Side-chain preferences of a nanobody against the UPF0125 protein I596_2553

The target, UPF0125 protein I596_2553 from Rhodanobacteraceae, has the sequence: MAEPSIRVEIAYADAAHQFLAEHRFAAGTTLAQALEASEVDRICRITWRTLAVGVWSRQAAPDTVLADGDRIEIYRPLKADPKDARRRRAAKGKPPRQP

The binder is a 117-residue nanobody with the starting sequence: QVQLVESGGGLVQAGDSLRLSCAASGRTFSIERLGWFRQAPGKERERVASIRLDGNKTDYADSVKGRFTISRDNAKRTLYLQMNTLKPEDTAVYYCAAGNLFRLEYWGQGTQVTVSS

The two are predicted to dock like this:
Amino acid sequence: MAEPSIRVEIAYADAAHQFLAEHRFAAGTTLAQALEASEVDRICRITWRTLAVGVWSRQAAPDTVLADGDRIEIYRPLKADPKDARRRRAAKGKPPRQP
Amino acid sequence: QVQLVESGGGLVQAGDSLRLSCAASGRTFSIERLGWFRQAPGKERERVASIRLDGNKTDYADSVKGRFTISRDNAKRTLYLQMNTLKPEDTAVYYCAAGNLFRLEYWGQGTQVTVSS
Repeated sequence: MAEPSIRVEIAYADAAHQFLAEHRFAAGTTLAQALEASEVDRICRITWRTLAVGVWSRQAAPDTVLADGDRIEIYRPLKADPKDARRRRAAKGKPPRQP
Repeated sequence: QVQLVESGGGLVQAGDSLRLSCAASGRTFSIERLGWFRQAPGKERERVASIRLDGNKTDYADSVKGRFTISRDNAKRTLYLQMNTLKPEDTAVYYCAAGNLFRLEYWGQGTQVTVSS
């Protein structure tokens, strides 16, 4: 008899990387175990343990036990690129132009 | 940007059918995946069915396969869940969700389905 297995989709995207992959794992596999096995950190050049993660858009802890059909979502770092650039210009004291 | 409103829930007897509807409004052009999820009291939310809009690829939880059918009507911007042969274990709040392939950003308020034995 084959061991029970679960299907798990793993998703991550940022400006440089799009990662969407389905894996099969043993029943009882945790979120952390699945993400380590996926090599998502190496492929996307991230450190998932420093990022928010969820299962079907619900925040989840690394020790969460996965169920069949689960989707792990890794949320990209907060980037304020347009807003951060604007904040950096404001911090340099650039005066606003008046109409 | 996108609002989702579920309807069609209610109290039914085992063996009955229900059809849930999810009306979408707002800026739906970026939607690439939709789905139905449910949460029973004291349990975690689980996927019931999903559909990817590229090629209309559907996927179902094993517990509902053969009994539930996900479908959509693009002209009405509506997602459906046809639930046949309902069982008491199908009792839950059912949620519609939508988003891109990487994250389901938009969720409805939920509609209660109660199946009495």

The site spans strands and an adjoining loop of the target. With residues numbered sequentially along each chain, its strands present charged R7, E9 and R71 and a patch formed by A11, Y12, A13 and Q18, while the loop carries W56, S57 and R58. All structures, and all judgements of how a mutation affects binding, come from computation rather than measurement. Each variant is made from, and compared with, the best binder so far, called the parent sequence.

R33S, in CDR1, leaves predicted binding about unchanged and is not retained. The arginine forms a salt bridge with target E9 and rests against target W56, but also lies near the positive target R71. Serine makes no lasting contact, so the lost attraction and relieved repulsion may roughly cancel.

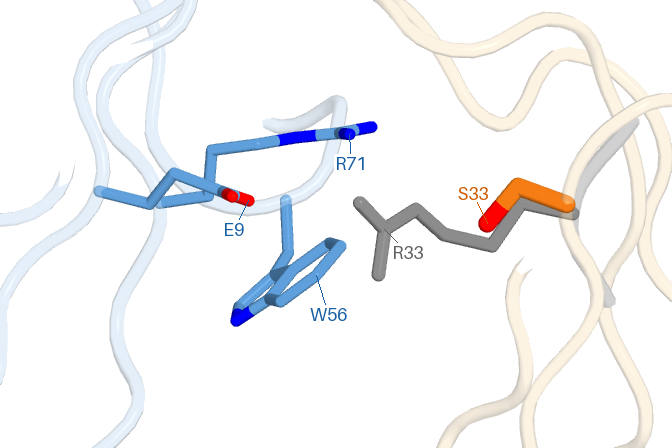
R33S near target E9, W56 and R71, with the old side chain gray, the new one orange and target residues blue. The close-ups each come from a single predicted structure, whose polar contacts are dashed; the text goes by what most predictions agree on, which may be fewer bonds.

With R33L, predicted affinity increases, and this variant becomes the parent sequence. Leucine likewise gives up the salt bridge and removes the repulsion, but still grazes target W56 and R71. That nonpolar reach may be its advantage over serine.

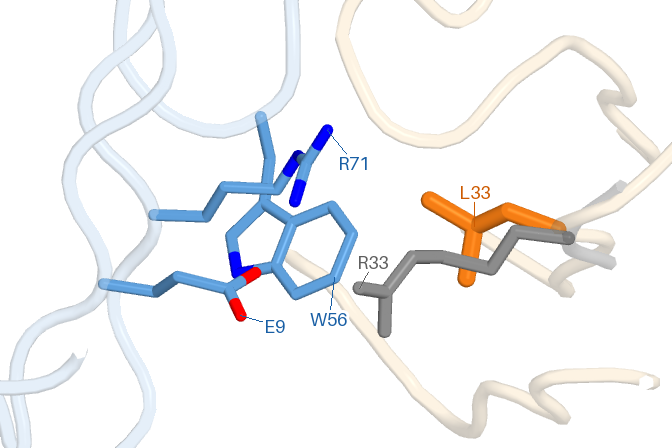
R33L with target E9, W56 and R71.

F102I, in CDR3, has little effect on predicted binding and is set aside. Phenylalanine lies against target Y12, A13 and Q18, whereas isoleucine covers A11, Y12 and A13. The binder shifts, trading contacts elsewhere, which suggests that this patch can accommodate another hydrophobic shape.

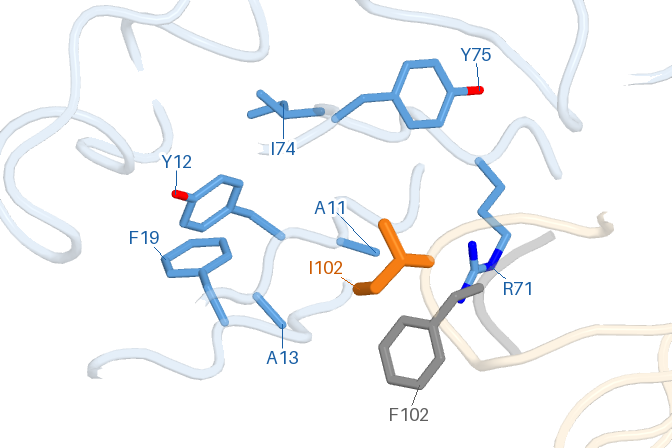
F102I with target residues including A11, Y12 and A13.

D59Y, in CDR2, is predicted to weaken binding and is discarded. Aspartate forms a salt bridge with target R7, while tyrosine lies against R7 and G69. The added packing apparently fails to repay the lost charge pair.

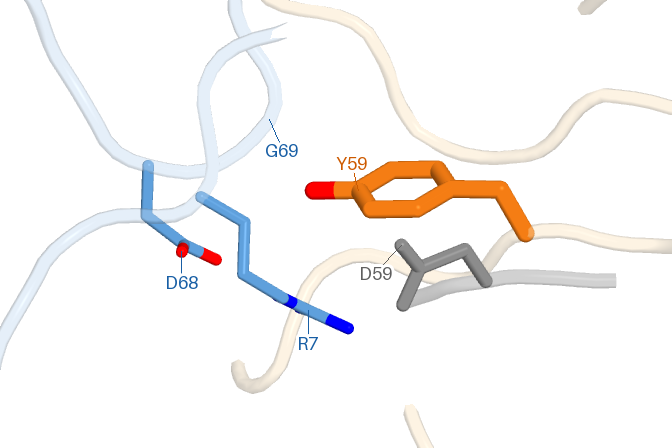
D59Y with target R7, D68 and G69.

Predicted affinity decreases sharply with N100Q, in CDR3, so asparagine stays. It only brushes target R71, and glutamine has no persistent contact. Binder F102 also loses target Q18, and binder R45 its hydrogen bond to the target S57 backbone. These changes hardly explain so large a drop, although the longer side chain might disturb the loop.

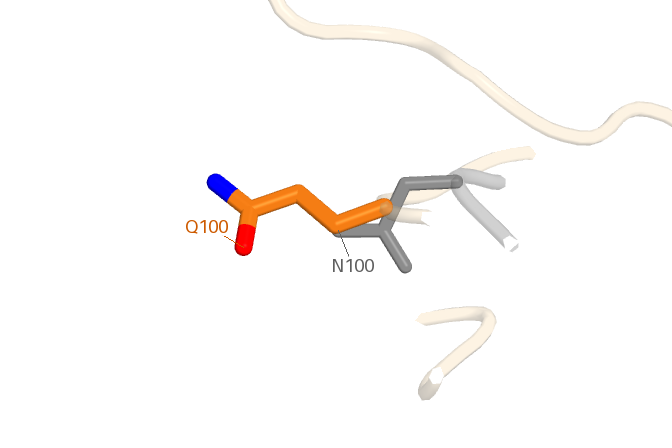
N100Q, with no target residue near enough to draw.

Together, L33V and the CDR2 mutation R52G greatly reduce predicted binding, and neither is kept. In the parent sequence, L33 lightly meets target W56 and R71, and R52 forms a salt bridge with target E9. The variant cannot be placed reliably on the target. Losing the bridge is a plausible cause, but the two effects cannot be separated.

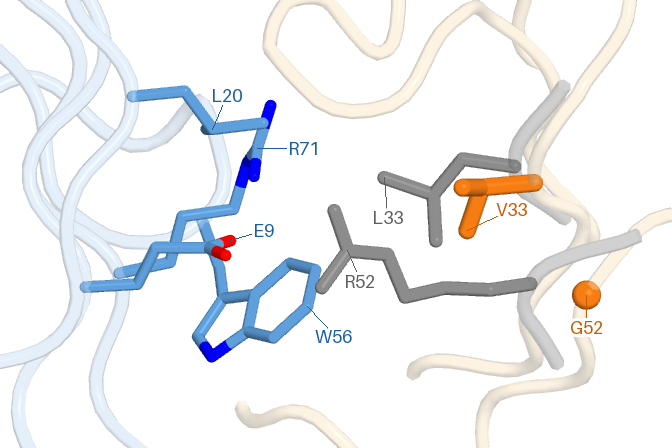
L33V and R52G laid onto the parent pose, with target E9, L20, W56 and R71.

D59P with L104S, in CDR3, is predicted to weaken binding severely and is also dropped. Proline cannot reproduce the salt bridge to target R7, and serine lacks the hydrophobic bulk that leucine sets against target W56. Either loss could explain why no dependable binding mode emerges.

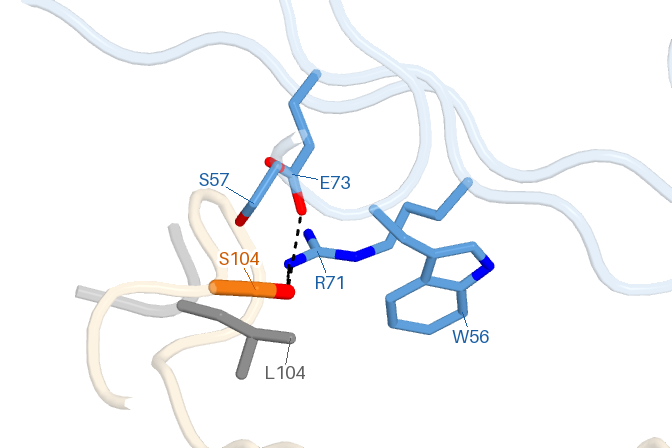
L104S with target W56, S57, R71 and E73.

For D59E combined with F102Y, predicted affinity decreases steeply, and the parent sequence stands. Both mutations are conservative: one lengthens the acid paired with target R7, and the other adds a hydroxyl to the ring on target Y12, A13 and Q18. Yet the modelled complex is uncertain, and this pair alone cannot show which is responsible.

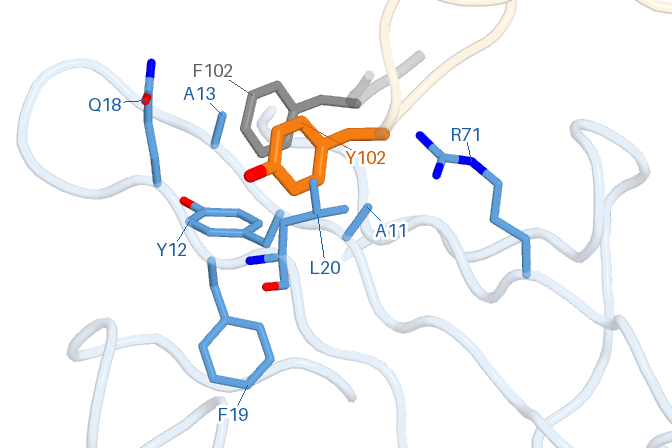
F102Y laid onto the parent pose, with target residues including A11, Y12, A13 and Q18.

Predicted binding is much reduced by R52N with F102T, and both are rejected. Asparagine removes the charge facing target E9, while threonine puts a small polar group where the ring covered the target Y12 patch. Either may contribute, and there is no trustworthy structure to inspect.

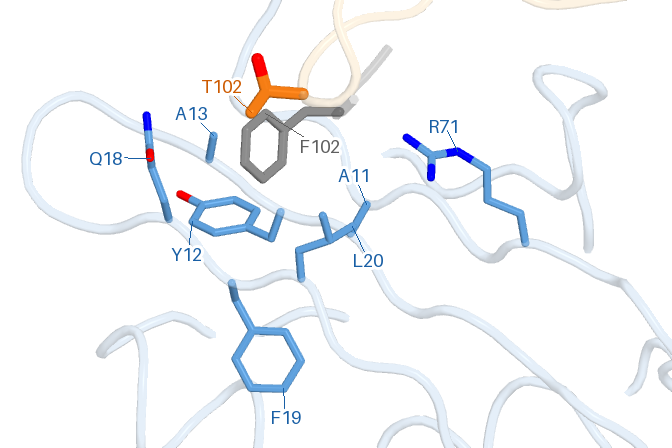
R52N and F102T, showing F102T laid onto the parent pose with target residues including Y12, A13 and Q18.

The CDR2 pair S50D and R52A brings a large decrease in predicted affinity and is not carried forward. S50 just reaches target W56, and R52 pairs with target E9. Exchanging a positive charge for a nearby negative one probably suits this acidic spot poorly, though the variant's placement is too uncertain to tell.

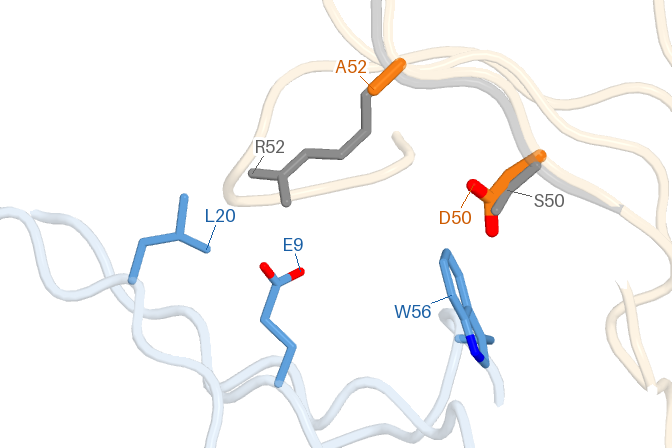
S50D and R52A laid onto the parent pose, with target E9, L20 and W56.

R52K is predicted to strengthen binding and enters the parent sequence. Lysine preserves the salt bridge with target E9, and binder L33 now settles against target R71. The slimmer side chain may permit a closer fit, despite bringing its own charge near R71.

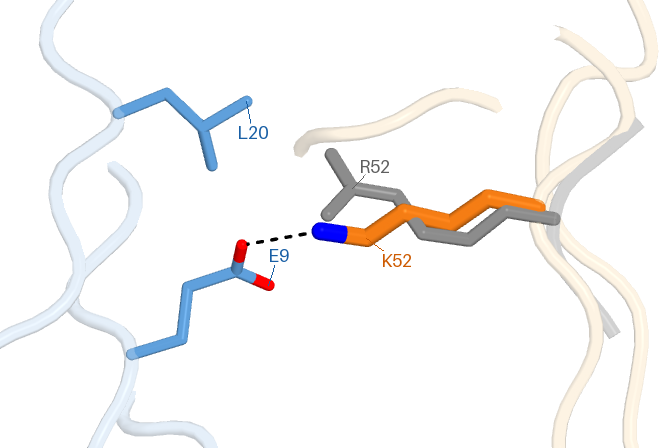
R52K with target E9 and L20.

When K52S is combined with L104F, predicted binding is strongly reduced, and the variant is discarded. Phenylalanine contacts target W56 as leucine did, but serine loses target E9, which pairs with binder K57 instead. Binder L33 leaves target R71, and binder R45 loses its hydrogen bond to the target W56 backbone. The substitute bridge may be inadequate, or the ring too bulky.

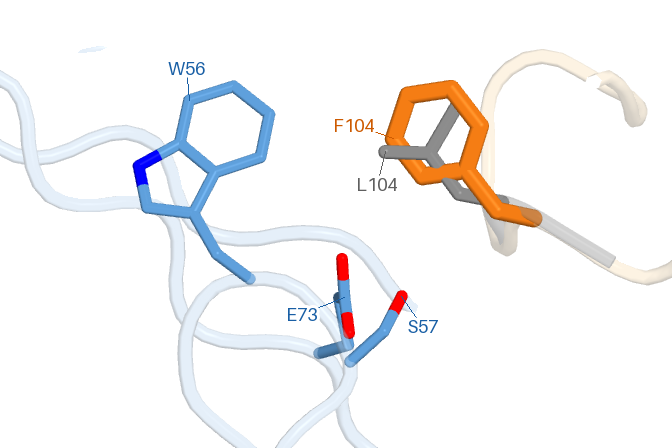
L104F with target W56, S57 and E73.

Predicted binding is essentially unchanged by G55E, in CDR2, and glycine remains. Neither residue holds a contact with the target, consistent with a position outside the interface.

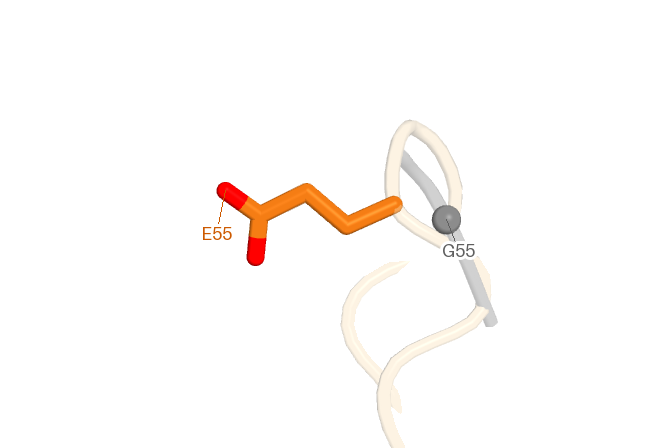
G55E, with no target residue within drawing range.

S30G, in CDR1, together with F102R is predicted to weaken binding greatly, so neither is adopted. S30 has no stable contact, whereas F102 covers target A11, Y12, A13 and Q18. No convincing complex results. A charge on that uncharged patch is the likelier cause, although glycine could also loosen CDR1.

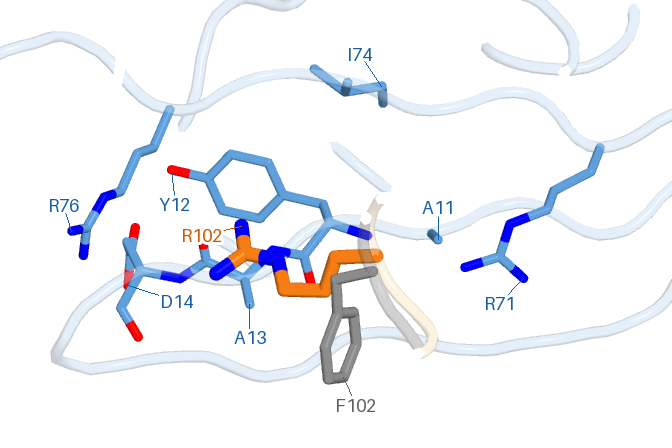
F102R laid onto the parent pose, with target residues including A11, Y12, A13 and R71.

With F102Y alone, predicted affinity decreases markedly, and phenylalanine is retained. Its packing on target A11, Y12, A13 and Q18 gives way to an unreliable binding mode. Since isoleucine was tolerated, the likely problem is the hydroxyl, which may be crowded or buried without a partner. This mutation could also suffice to explain the earlier result with D59E.

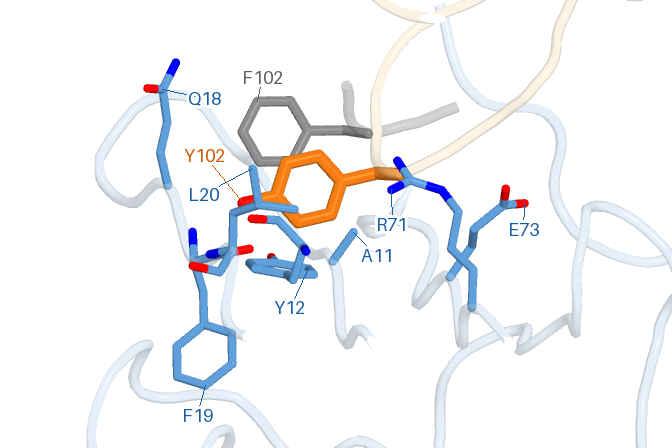
F102Y laid onto the parent pose, with target residues including A11, Y12, Q18 and L20.

Predicted binding is improved by L34M, in CDR1, with E105D, in CDR3, and both join the parent sequence. Neither position has a sustained target contact before or after. The contacts therefore do not explain the gain, and neither mutation can be credited alone.

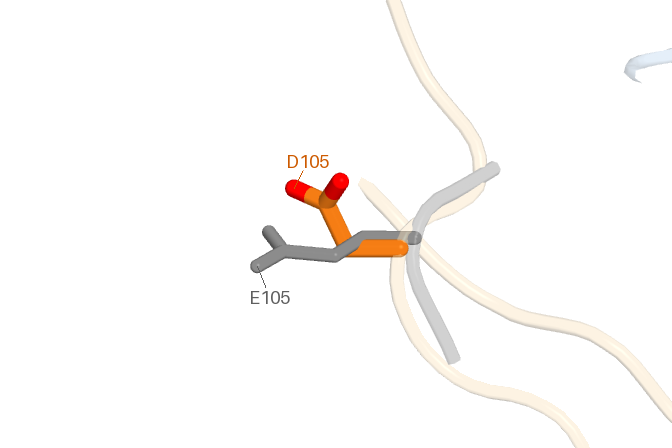
E105D, with no target residue close enough to show.

Combining L33P with L101K, in CDR3, causes a large decrease in predicted affinity, and both are rejected. L33 rests on target R71, while L101 lies against target L20 and hydrogen-bonds to R71 through the backbone. The variant has no well-defined position on the target. Proline could distort the backbone, and lysine would bring a positive charge beside L20 and R71.

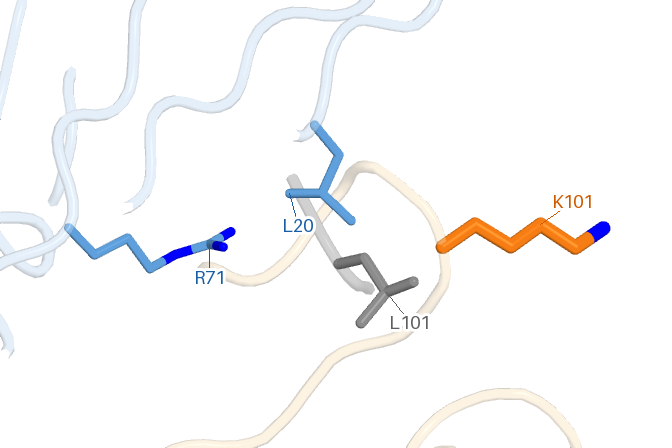
L101K laid onto the parent pose, with target L20 and R71.

The best design carries R33L, L34M, R52K and E105D. Its interface is modelled with confidence, and its predicted binding is greatly improved over the start. Its sequence is: QVQLVESGGGLVQAGDSLRLSCAASGRTFSIELMGWFRQAPGKERERVASIKLDGNKTDYADSVKGRFTISRDNAKRTLYLQMNTLKPEDTAVYYCAAGNLFRLDYWGQGTQVTVSS

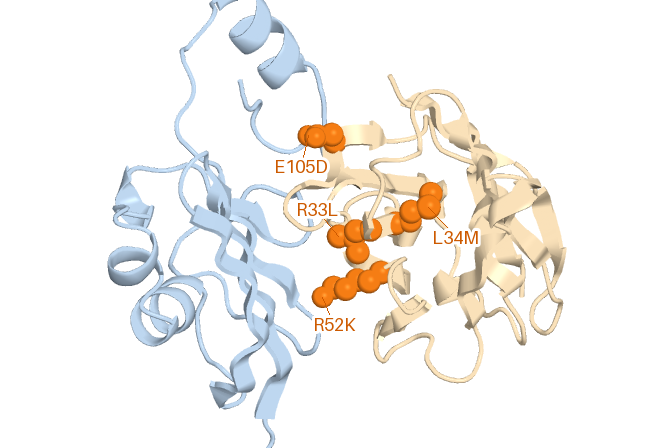
The final complex, with the target pale blue, the binder pale orange and side chains that differ from the start as orange spheres.

Against this target, the predictions favor hydrophobic packing supported by matched charges. Binder position 102 is best kept nonpolar, as phenylalanine or isoleucine, over the patch around target Y12, and leucine suits position 33 beside target R71. Position 52 favors a positive residue opposite target E9, with lysine ahead of arginine, and position 59 an aspartate opposite target R7. Asparagine is preferred to glutamine at 100, and M34 with D105 is favored as a pair.

The modelled interface also relies on contacts never tested singly. Binder L101 and R103 lie on target L20 and Y75, and binder F37, R47, S50 and L104 gather around target W56. In the framework, E44 pairs with target R58, R45 hydrogen-bonds to the target loop's backbone, and W107 rests on target S57.

The predictions argue most directly against tyrosine at 59 or 102 and glutamine at 100. Less certainly, since these mutations came only in pairs, they disfavor removing the charge at 52 or placing small polar or charged side chains at the hydrophobic CDR3 positions 101, 102 and 104.